The target was an ABM domain-containing protein from Ilyonectria.

Target sequence: MGIELPPIPEGEFIIIGTVYAKPEYLEEIKHLMRRSLQLAESEPGVLDLVVSYHPDEPTTFYAYERYTGREAYEKHTASKEFLEFSNCDFFARPPFIKVTQKI

Starting nanobody (VHH), numbered sequentially along the chain: QVQLQESGGGLVQPGGSLRLSCAASGDTSNIIFVGWYRQSPGKQRELVATIASDGYRIHVYSVKGRFTISRENAKNAWYLQMNSLKPEDTGVYYCHAPFIGRPPSWGQGTQVTVSS

Backbone model:
């Protein structure tokens, strides 16, 4: 099950996302997400990448991702780290993704 | 296709040690994780420890400091060193590689029994 993405606007944009983990692979999917977070620290086009969760809902993760533009997003999502995450079989259901713009 | 074979289980006294081995046959190039999971009587299978292809090790809290997962790259083998064993560690231990885009498959496992 891969992640399908909506159309991307021109210029800076924000992705608001939700990741639903299979409980039996929770630690594995968390590691894959951490690898993508670590990669983003070296990508100047990734302005923010934060993943958080509520302790009472430990298999649901919320992502805030801010990119300088389409090129930055395409570079991040073509990475080995992202592809291993996006193509893994650890999702309980498809991720929810909303592309937004800063007001 | 990859096949994983567990070995090394047995009967030990509390405080004892065991080393479990997992040998892979077939093409291991697409393995991202290999982990040890255990199933105690009356309970569901749970993660014990897993190691990612980048070398990062994850141990669940209940075994931290007592168990160590490792990989020997030259042998396509993974190990679980289990020290300071407790009766609560009793169960069937499985070596498992959750593959991207594959349903999980499980072997027969290896029995670990910790009893005085």
């Amino acid at each position: 099950m891969g992640i399908e993405l909506p159309p991307i606007p021109e210029g800076e944009f924000i992705i608001i996302g939700t990741v639903y983990a299979k409980p039996e692979y929770l630690e594995e999917i968390k590691h894959l997400m951490r690898r993508s977070l670590q990669l983003a620290e070296s990508e100047p086009g990734v302005l923010d990448l934060v993943v958080s969760y509520h302790p009472d809902e430990p298999t649901t993760f919320y992502a805030y991702e801010r990119y300088t533009g389409r090129e930055a997003y395409e570079k991040h999502t073509a990475s080995k780290e992202f592809l291993e995450f996006s193509n893994c079989d650890f999702f309980a259901r498809p991720p929810f993704i909303k592309v937004t713009q800063k007001i | 296709q990859v096949q994983l074979q567990e070995s090394g289980g047995g009967l030990v006294q509390p405080g004892g040690s065991l080393r479990l081995s997992c040998a892979a046959s077939g093409d291991t190039s697409n393995i991202i994780f290999v982990g040890w999971y255990r199933q105690s009587p009356g309970k569901q299978r749970e993660l014990v420890a897993t190691i990612a292809s980048d070398g990062y090790r994850i141990h669940v809290y209940s075994v931290k400091g007592r168990f160590t997962i490792s990989r020997e790259n030259a042998k396509n083998a993974w190990y679980l060193q289990m020290n300071s064993l407790k009766p609560e560690d009793t169960g069937v231990y499985y070596c498992h590689a959750p593959f991207i885009g594959r349903p999980p498959s499980w072997g027969q496992g290896t029995q670990v029994t910790v009893s005085s």

Every structure and binding outcome described here was predicted by computation, and none was measured.

## Variant 1: F33W/Y56V

In the prediction, F33W/Y56V seemed to hurt binding badly. The binder's Phe33, in CDR1, had packed against target Glu28, His31, Leu32 and Phe90, while its Tyr56, in CDR2, had rested on target His31. The variant could not be placed reliably on the target. Tryptophan may have been too bulky, or valine too short, but the two effects could not be separated. The starting design remained the current lead.

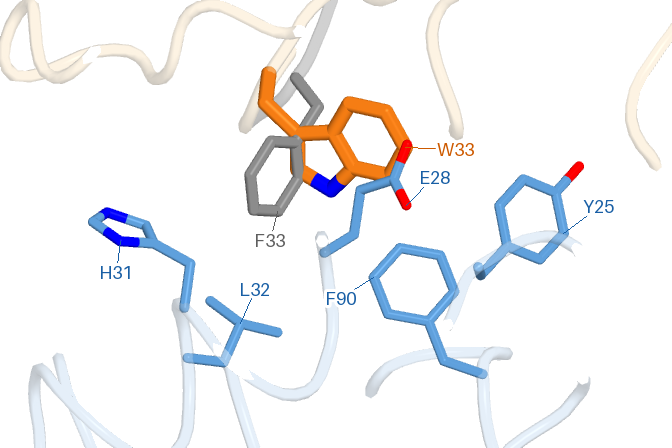
F33W is shown near target Glu28, His31, Leu32 and Phe90, with the old side chain gray, the new one orange and target residues blue. Throughout, dashed lines are the polar contacts of just the one model drawn; a bond that most other predictions lack is treated as absent in the text.

## Variant 2: Y56H/G101Y

Carrying Y56H/G101Y, the nanobody was predicted to be a stronger binder than the current lead. Its His56 packed on target His31 as tyrosine had, using a smaller ring. In CDR3, Gly101 had grazed target Asp89, whereas Tyr101 brushed target Met1 and Asn87. These small differences did not explain the gain or show which substitution supplied it. Both were carried forward.

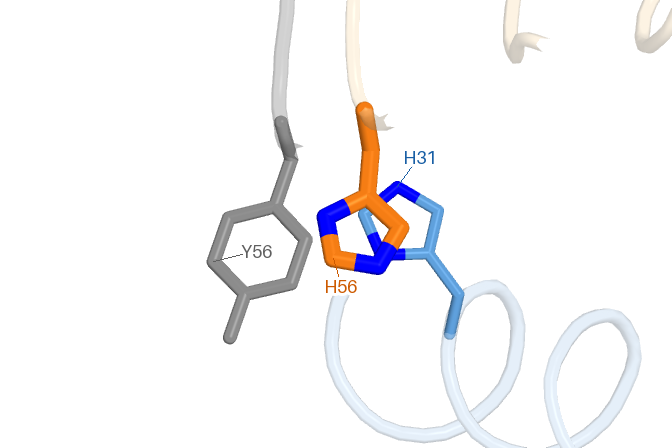
Y56H is shown beside target His31.

## Variant 3: F33A/I58L

The model suggested that F33A/I58L left affinity far lower than before. Binder Phe33 had lain against target Glu28, Leu32 and Phe90, and Ile58 in CDR2 against target Glu27 and Glu28. No dependable binding arrangement emerged afterward. Trimming an aromatic ring to a methyl group could have left a gap, although reshaping residue 58 could also have been responsible. Neither substitution was kept.

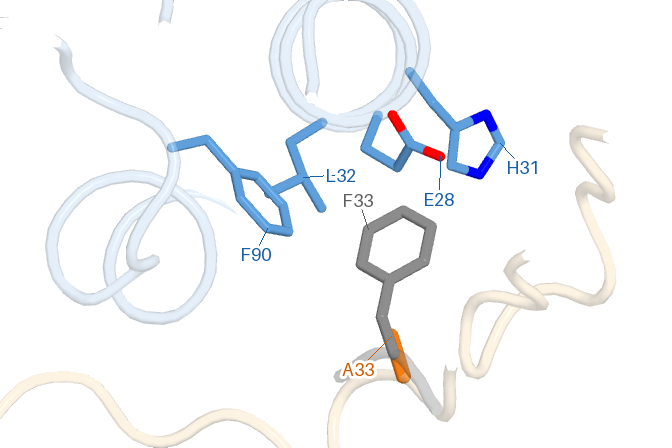
F33A is shown with target Glu28, His31, Leu32 and Phe90.

## Variant 4: I100M

For I100M, the computed binding verdict was unfavorable. Ile100, in CDR3, had packed against target Asn87, Cys88 and Asp89 and shared a backbone-to-backbone hydrogen bond with that asparagine. Met100 only skimmed target Asn87. Contacts shifted elsewhere too, with framework Tyr37 moving its hydrogen bond from target Tyr25 to Glu28. The branched isoleucine may have braced the loop better than flexible methionine, and it was retained.

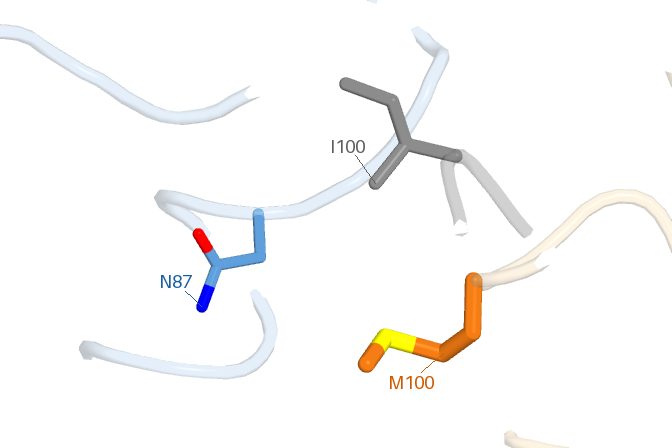
I100M is shown next to target Asn87.

## Variant 5: I58K

With I58K installed, the nanobody was modelled as a greatly inferior binder. Its Ile58 had sat against target Glu27 and Glu28. Lysine might seem a natural partner for these acids, yet the variant had no trustworthy placement. Glutamate also has nonpolar methylene groups, and packing against those may have mattered more here than pairing charges. The current lead was unchanged.

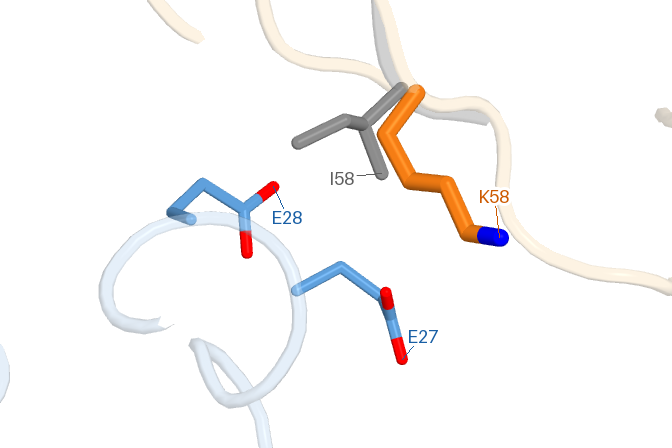
I58K is shown alongside target Glu27 and Glu28.

## Variant 6: I58L

The I58L variant was expected to bind much more weakly than the current lead. Where binder Ile58 had met target Glu27 and Glu28, leucine yielded no well-defined complex and was discarded. These side chains are isomers that branch at different carbons, which suggested a need for shape as well as hydrophobicity. I58L alone was also enough to account for variant 3, leaving the effect of F33A unknown.

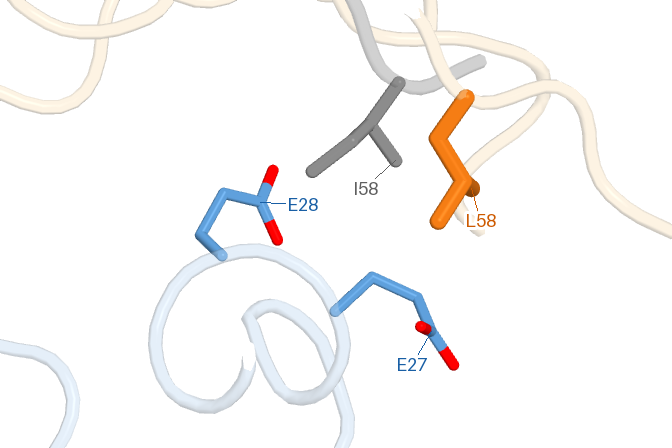
I58L is shown with target Glu27 and Glu28.

## Variant 7: S53F/P98L

As modelled, S53F/P98L appeared to hurt binding. Ser53 in CDR2 had lightly touched target Arg35 and Glu84, whereas Phe53 found no consistent partner. In CDR3, Pro98 had packed on target Tyr25 and Phe90, and Leu98 lay against Tyr25 and Glu28. Binder Phe33 also lost contact with target Phe90. Poorer coverage of that hydrophobic ring may have contributed, and the pair was not adopted.

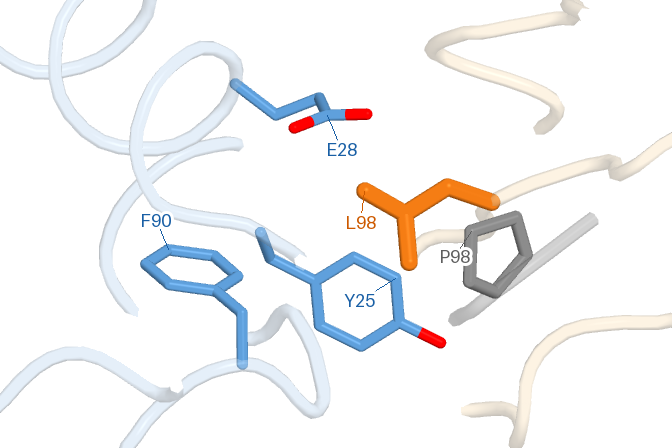
P98L is shown among target Tyr25, Glu28 and Phe90.

## Variant 8: I32N

Bearing I32N, the nanobody was predicted to be a far weaker binder than the current lead. Ile32 in CDR1 had leaned on Glu84, in a target helix, and with asparagine the binder's position became uncertain. A polar amide is costly to shield from water unless it finds hydrogen bonds, which may explain why it substituted poorly for a hydrocarbon. It was dropped.

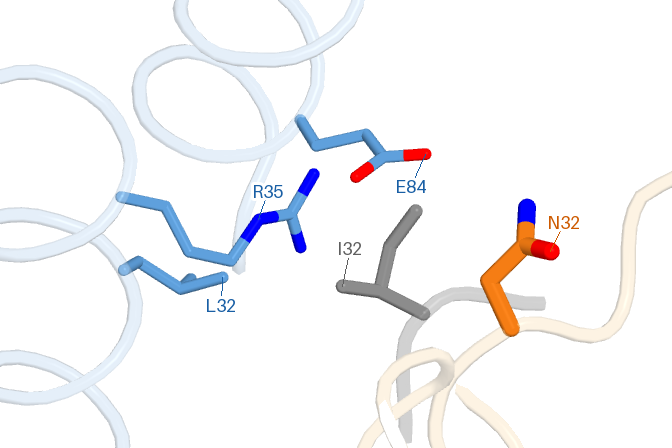
I32N is shown near target Leu32, Arg35 and Glu84.

## Variant 9: P98L

The model indicated that P98L alone left affinity higher than before. Binder Leu98 preserved proline's contacts with target Tyr25 and Phe90 and also reached Glu28. Binder Ile32 gained packing on target Cys88 and Phe90, although Phe33 parted from the latter. In the framework, Leu47 left target Tyr25, and Tyr37 moved its hydrogen bond from that residue to the backbone of target Glu24.

Leucine plausibly filled this partly aromatic patch more fully, and P98L joined the current lead. Since variant 7 differed from this one only by S53F, that substitution appeared to be its liability.

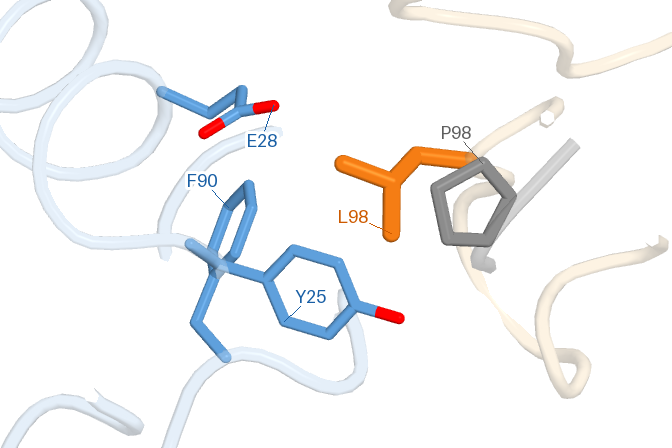
P98L is shown with target Tyr25, Glu28 and Phe90.

## Variant 10: D54L/P104V

The predicted verdict on binding for D54L/P104V was strongly unfavorable. Asp54 in CDR2 had formed a hydrogen bond with target His31 and a salt bridge with target Arg35, while Pro104 in CDR3 had rested on target Asp89. The variant gave no convincing bound structure. Leucine can make neither polar interaction, a likely cost, although losing the rigid proline may have mattered too. Both substitutions were set aside.

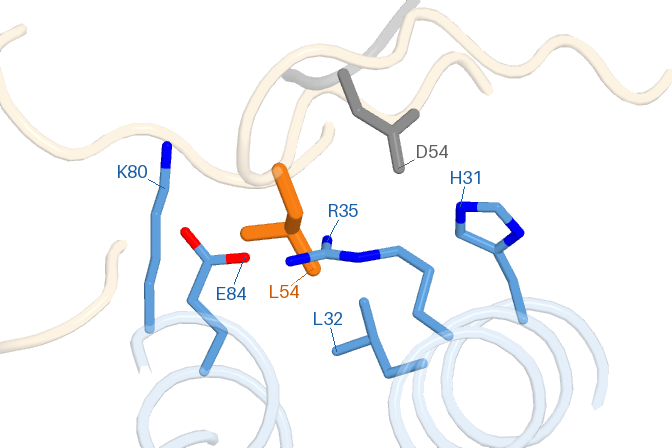
D54L is shown near target His31, Leu32, Arg35, Lys80 and Glu84.

## Variant 11: I32L

With I32L in place, the nanobody was computed to be a superior binder. Its Ile32 had contacted target Glu84, Cys88 and Phe90. The new leucine kept Glu84 and Cys88 but gave up Phe90, while binder Leu98 gained packing on target Cys88. The altered branching may have let the two leucines fit the surface better together. The exchange that was costly at binder position 58 thus helped here, and it was carried forward.

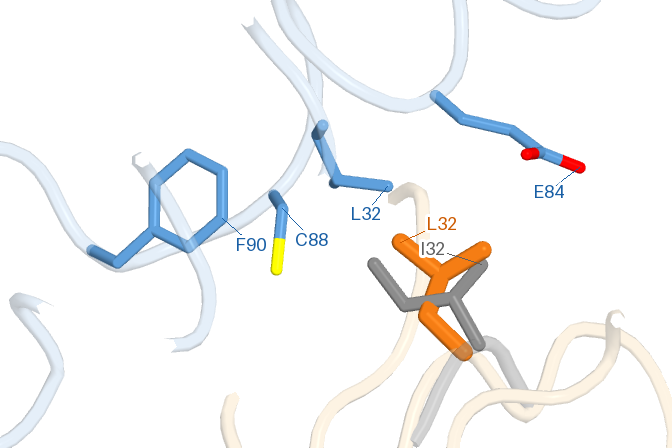
I32L is shown among target Leu32, Glu84, Cys88 and Phe90.

## Variant 12: I100H

Compared with the current lead, the I100H variant was expected to bind far more weakly. Binder Ile100 now lay against target Glu84 and Asn87, and His100 kept only the Glu84 contact. Like methionine earlier, the flat, polar ring failed to reproduce the packing on target Asn87, suggesting a preference for a compact, branched side chain. Isoleucine stayed.

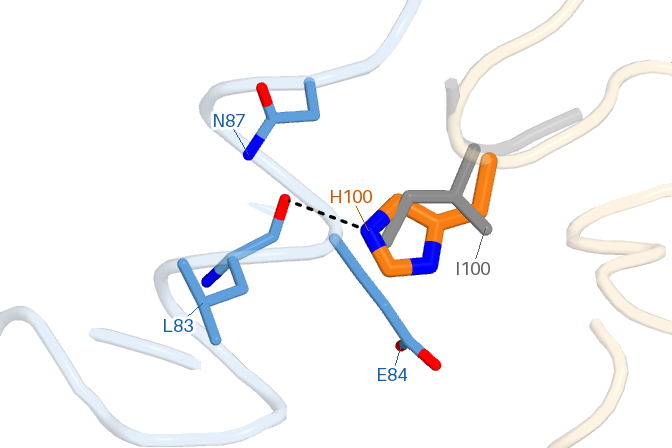
I100H is shown beside target Leu83, Glu84 and Asn87.

## Variant 13: D54K/P103Y

D54K/P103Y seemed to damage predicted binding severely. Binder Asp54 had engaged target His31 and Arg35, whereas Pro103 in CDR3 had scarcely reached target Asp89. No reliable complex was obtained, and the pair was rejected. Lysine would replace a salt bridge with a like charge near target Arg35, a reasonable explanation. However, both variants that removed binder Asp54 also removed a proline, so neither isolated its role.

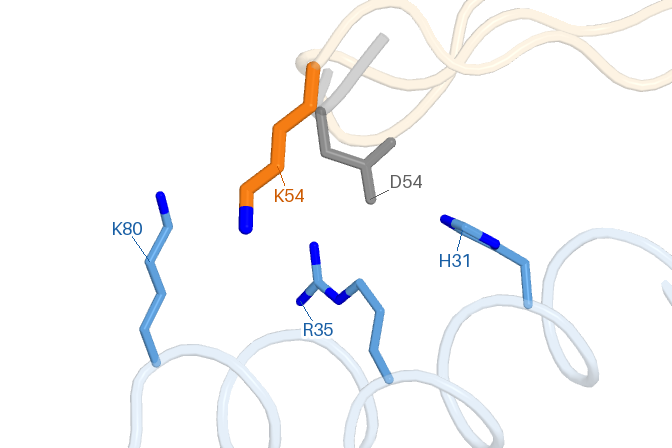
D54K is shown with target His31, Arg35 and Lys80.

## Variant 14: Y101M

For Y101M, the modelled effect on binding was unfavorable. In the current lead, binder Tyr101 packed on target Asn87, and their backbones shared a hydrogen bond. Met101 preserved both interactions and added packing on target Met1, but binder Ile100 lost its contact with Asn87. Tyrosine may therefore have helped by positioning its neighbor, and it was retained.

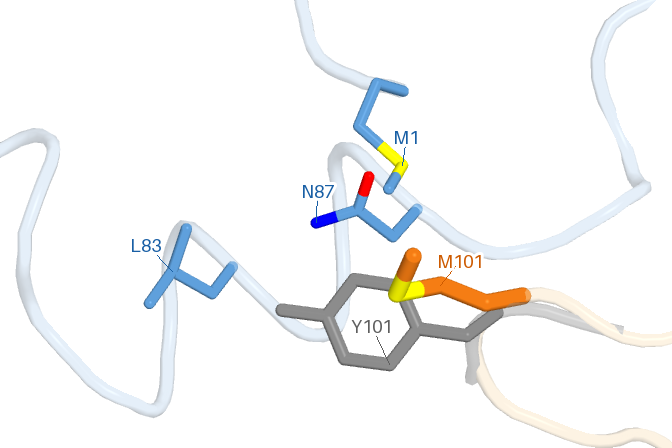
Y101M is shown near target Met1, Leu83 and Asn87.

## Variant 15: H56Y/H96M

Carrying H56Y/H96M, the design was predicted to be a much weaker binder than the current lead. Its His56 had rested on target His31, and His96 in CDR3 had both packed against and hydrogen-bonded to target Tyr25. The variant could not be positioned with any certainty and was not kept. Because the starting binder had accommodated Tyr56, suspicion fell mainly on losing the polar ring at position 96, though that change was not tested alone.

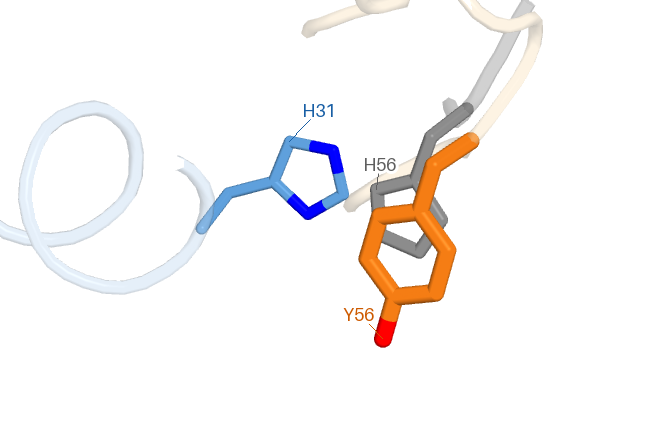
H56Y is shown next to target His31.

## Variant 16: L32D/Y101G

According to the model, L32D/Y101G left affinity much lower than before. Binder Leu32 had packed on target Glu84 and Cys88, whereas Asp32 brought a negative charge close to that glutamate. Binder Gly101 only grazed target Asn87 and Asp89, without the packing and backbone hydrogen bond of Tyr101. Charge repulsion and a looser CDR3 could both have contributed. The current lead stood.

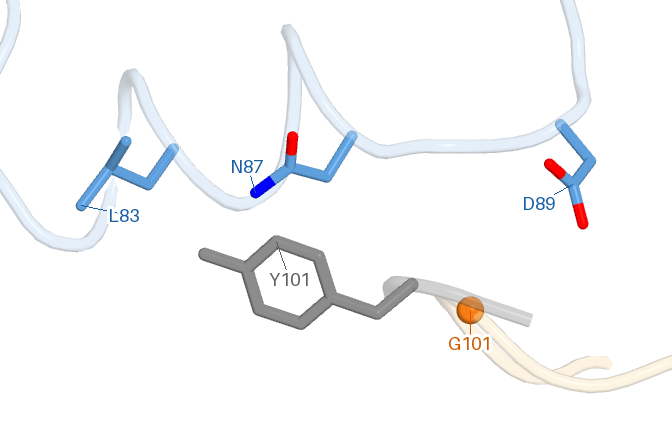
Y101G is shown with target Leu83, Asn87 and Asp89.

## Variant 17: L32I/Y101G

With L32I/Y101G restoring two starting residues, the nanobody was predicted to be an inferior binder. Its Ile32 kept leucine's contacts with target Glu84 and Cys88 and added target Leu32. Binder Gly101 held the backbone hydrogen bond to target Asn87, but neither it nor Ile100 packed there, and binder Leu98 lost target Cys88, so the pair was not adopted. The setback was smaller than in variant 16, which differed only in having Asp32, supporting a penalty for negative charge at that binder position.

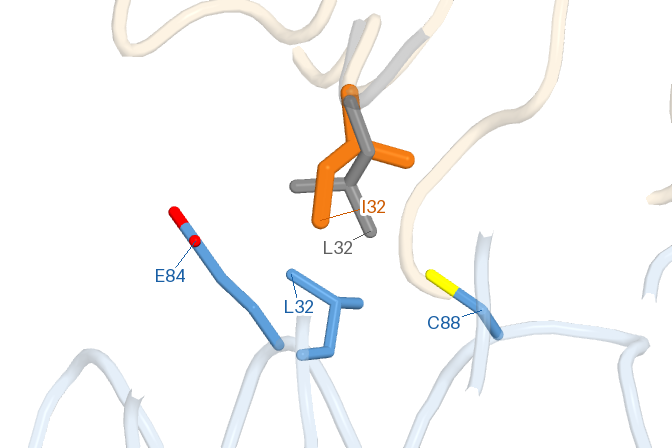
L32I is shown beside target Leu32, Glu84 and Cys88.

## Variant 18: F33Y/H56Q

The F33Y/H56Q variant was expected to bind far less tightly than the current lead. Binder Phe33 had nestled against target Glu28, His31 and Leu32, with binder His56 also on His31. Afterward, no credible binding geometry was found. The added hydroxyl may have crowded a close fit, or glutamine may have lacked the packing of a ring. The causes could not be distinguished, and neither substitution was kept.

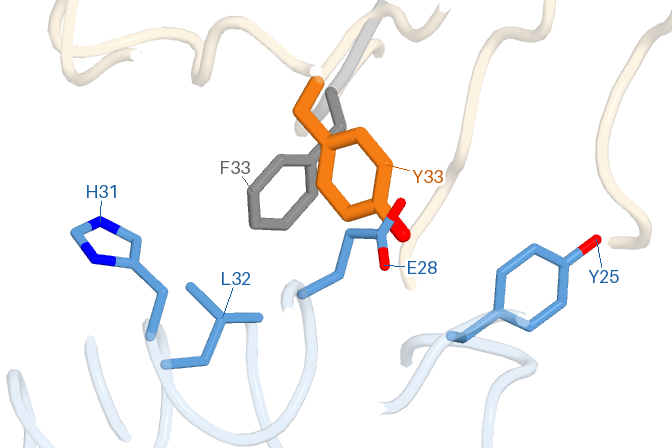
F33Y is shown among target Tyr25, Glu28, His31 and Leu32.

## The resulting design

The best design overall was variant 11, which carried I32L/Y56H/P98L/G101Y. It was predicted to bind far better than the starting nanobody, and its interface was modelled with confidence.

Final sequence: QVQLQESGGGLVQPGGSLRLSCAASGDTSNILFVGWYRQSPGKQRELVATIASDGHRIHVYSVKGRFTISRENAKNAWYLQMNSLKPEDTGVYYCHALFIYRPPSWGQGTQVTVSS

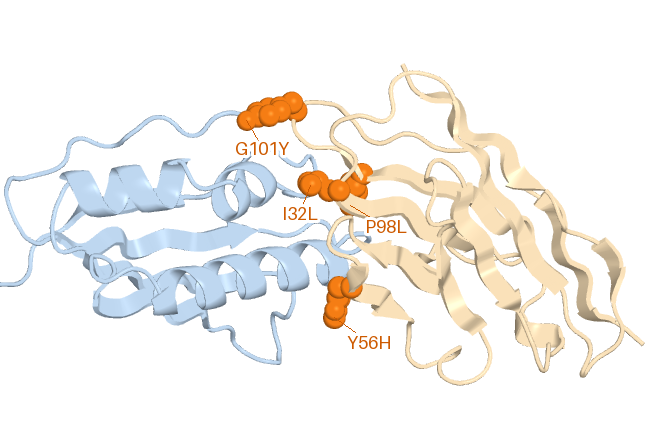
The whole final complex is shown with the target pale blue, the binder pale orange and the side chains that differ from the start as orange spheres.

## What the predictions favored

The predictions favored closely fitted hydrophobic side chains on the binder: Leu32 against target Glu84 and Cys88, Ile58 against target Glu27, Leu98 across target Tyr25, Glu28, Cys88 and Phe90, and Ile100 against target Glu84 and Asn87. Branching mattered, with leucine preferred at position 32 and isoleucine at 58. Tyrosine was preferred at binder position 101, beside target Asn87.

Around these, binder Phe33 covered target Glu28, His31 and Leu32, and binder His56 also met His31. Polar contacts ran from the acidic Asp54 to target His31 and Arg35, from His96 to target Tyr25, and from framework Tyr37 to target Glu24 and Glu28. These rings and polar groups appeared worth preserving, though the evidence was less direct, since Tyr37 was never varied and the others changed only in paired substitutions.

The predictions argued against asparagine or aspartate at binder position 32, phenylalanine at 53, lysine or leucine at 58, methionine or histidine at 100, and methionine at 101. Although this target surface was rich in acidic residues, the modelled preference was chiefly for nonpolar side chains of matching shape, alongside a few well-placed polar partners.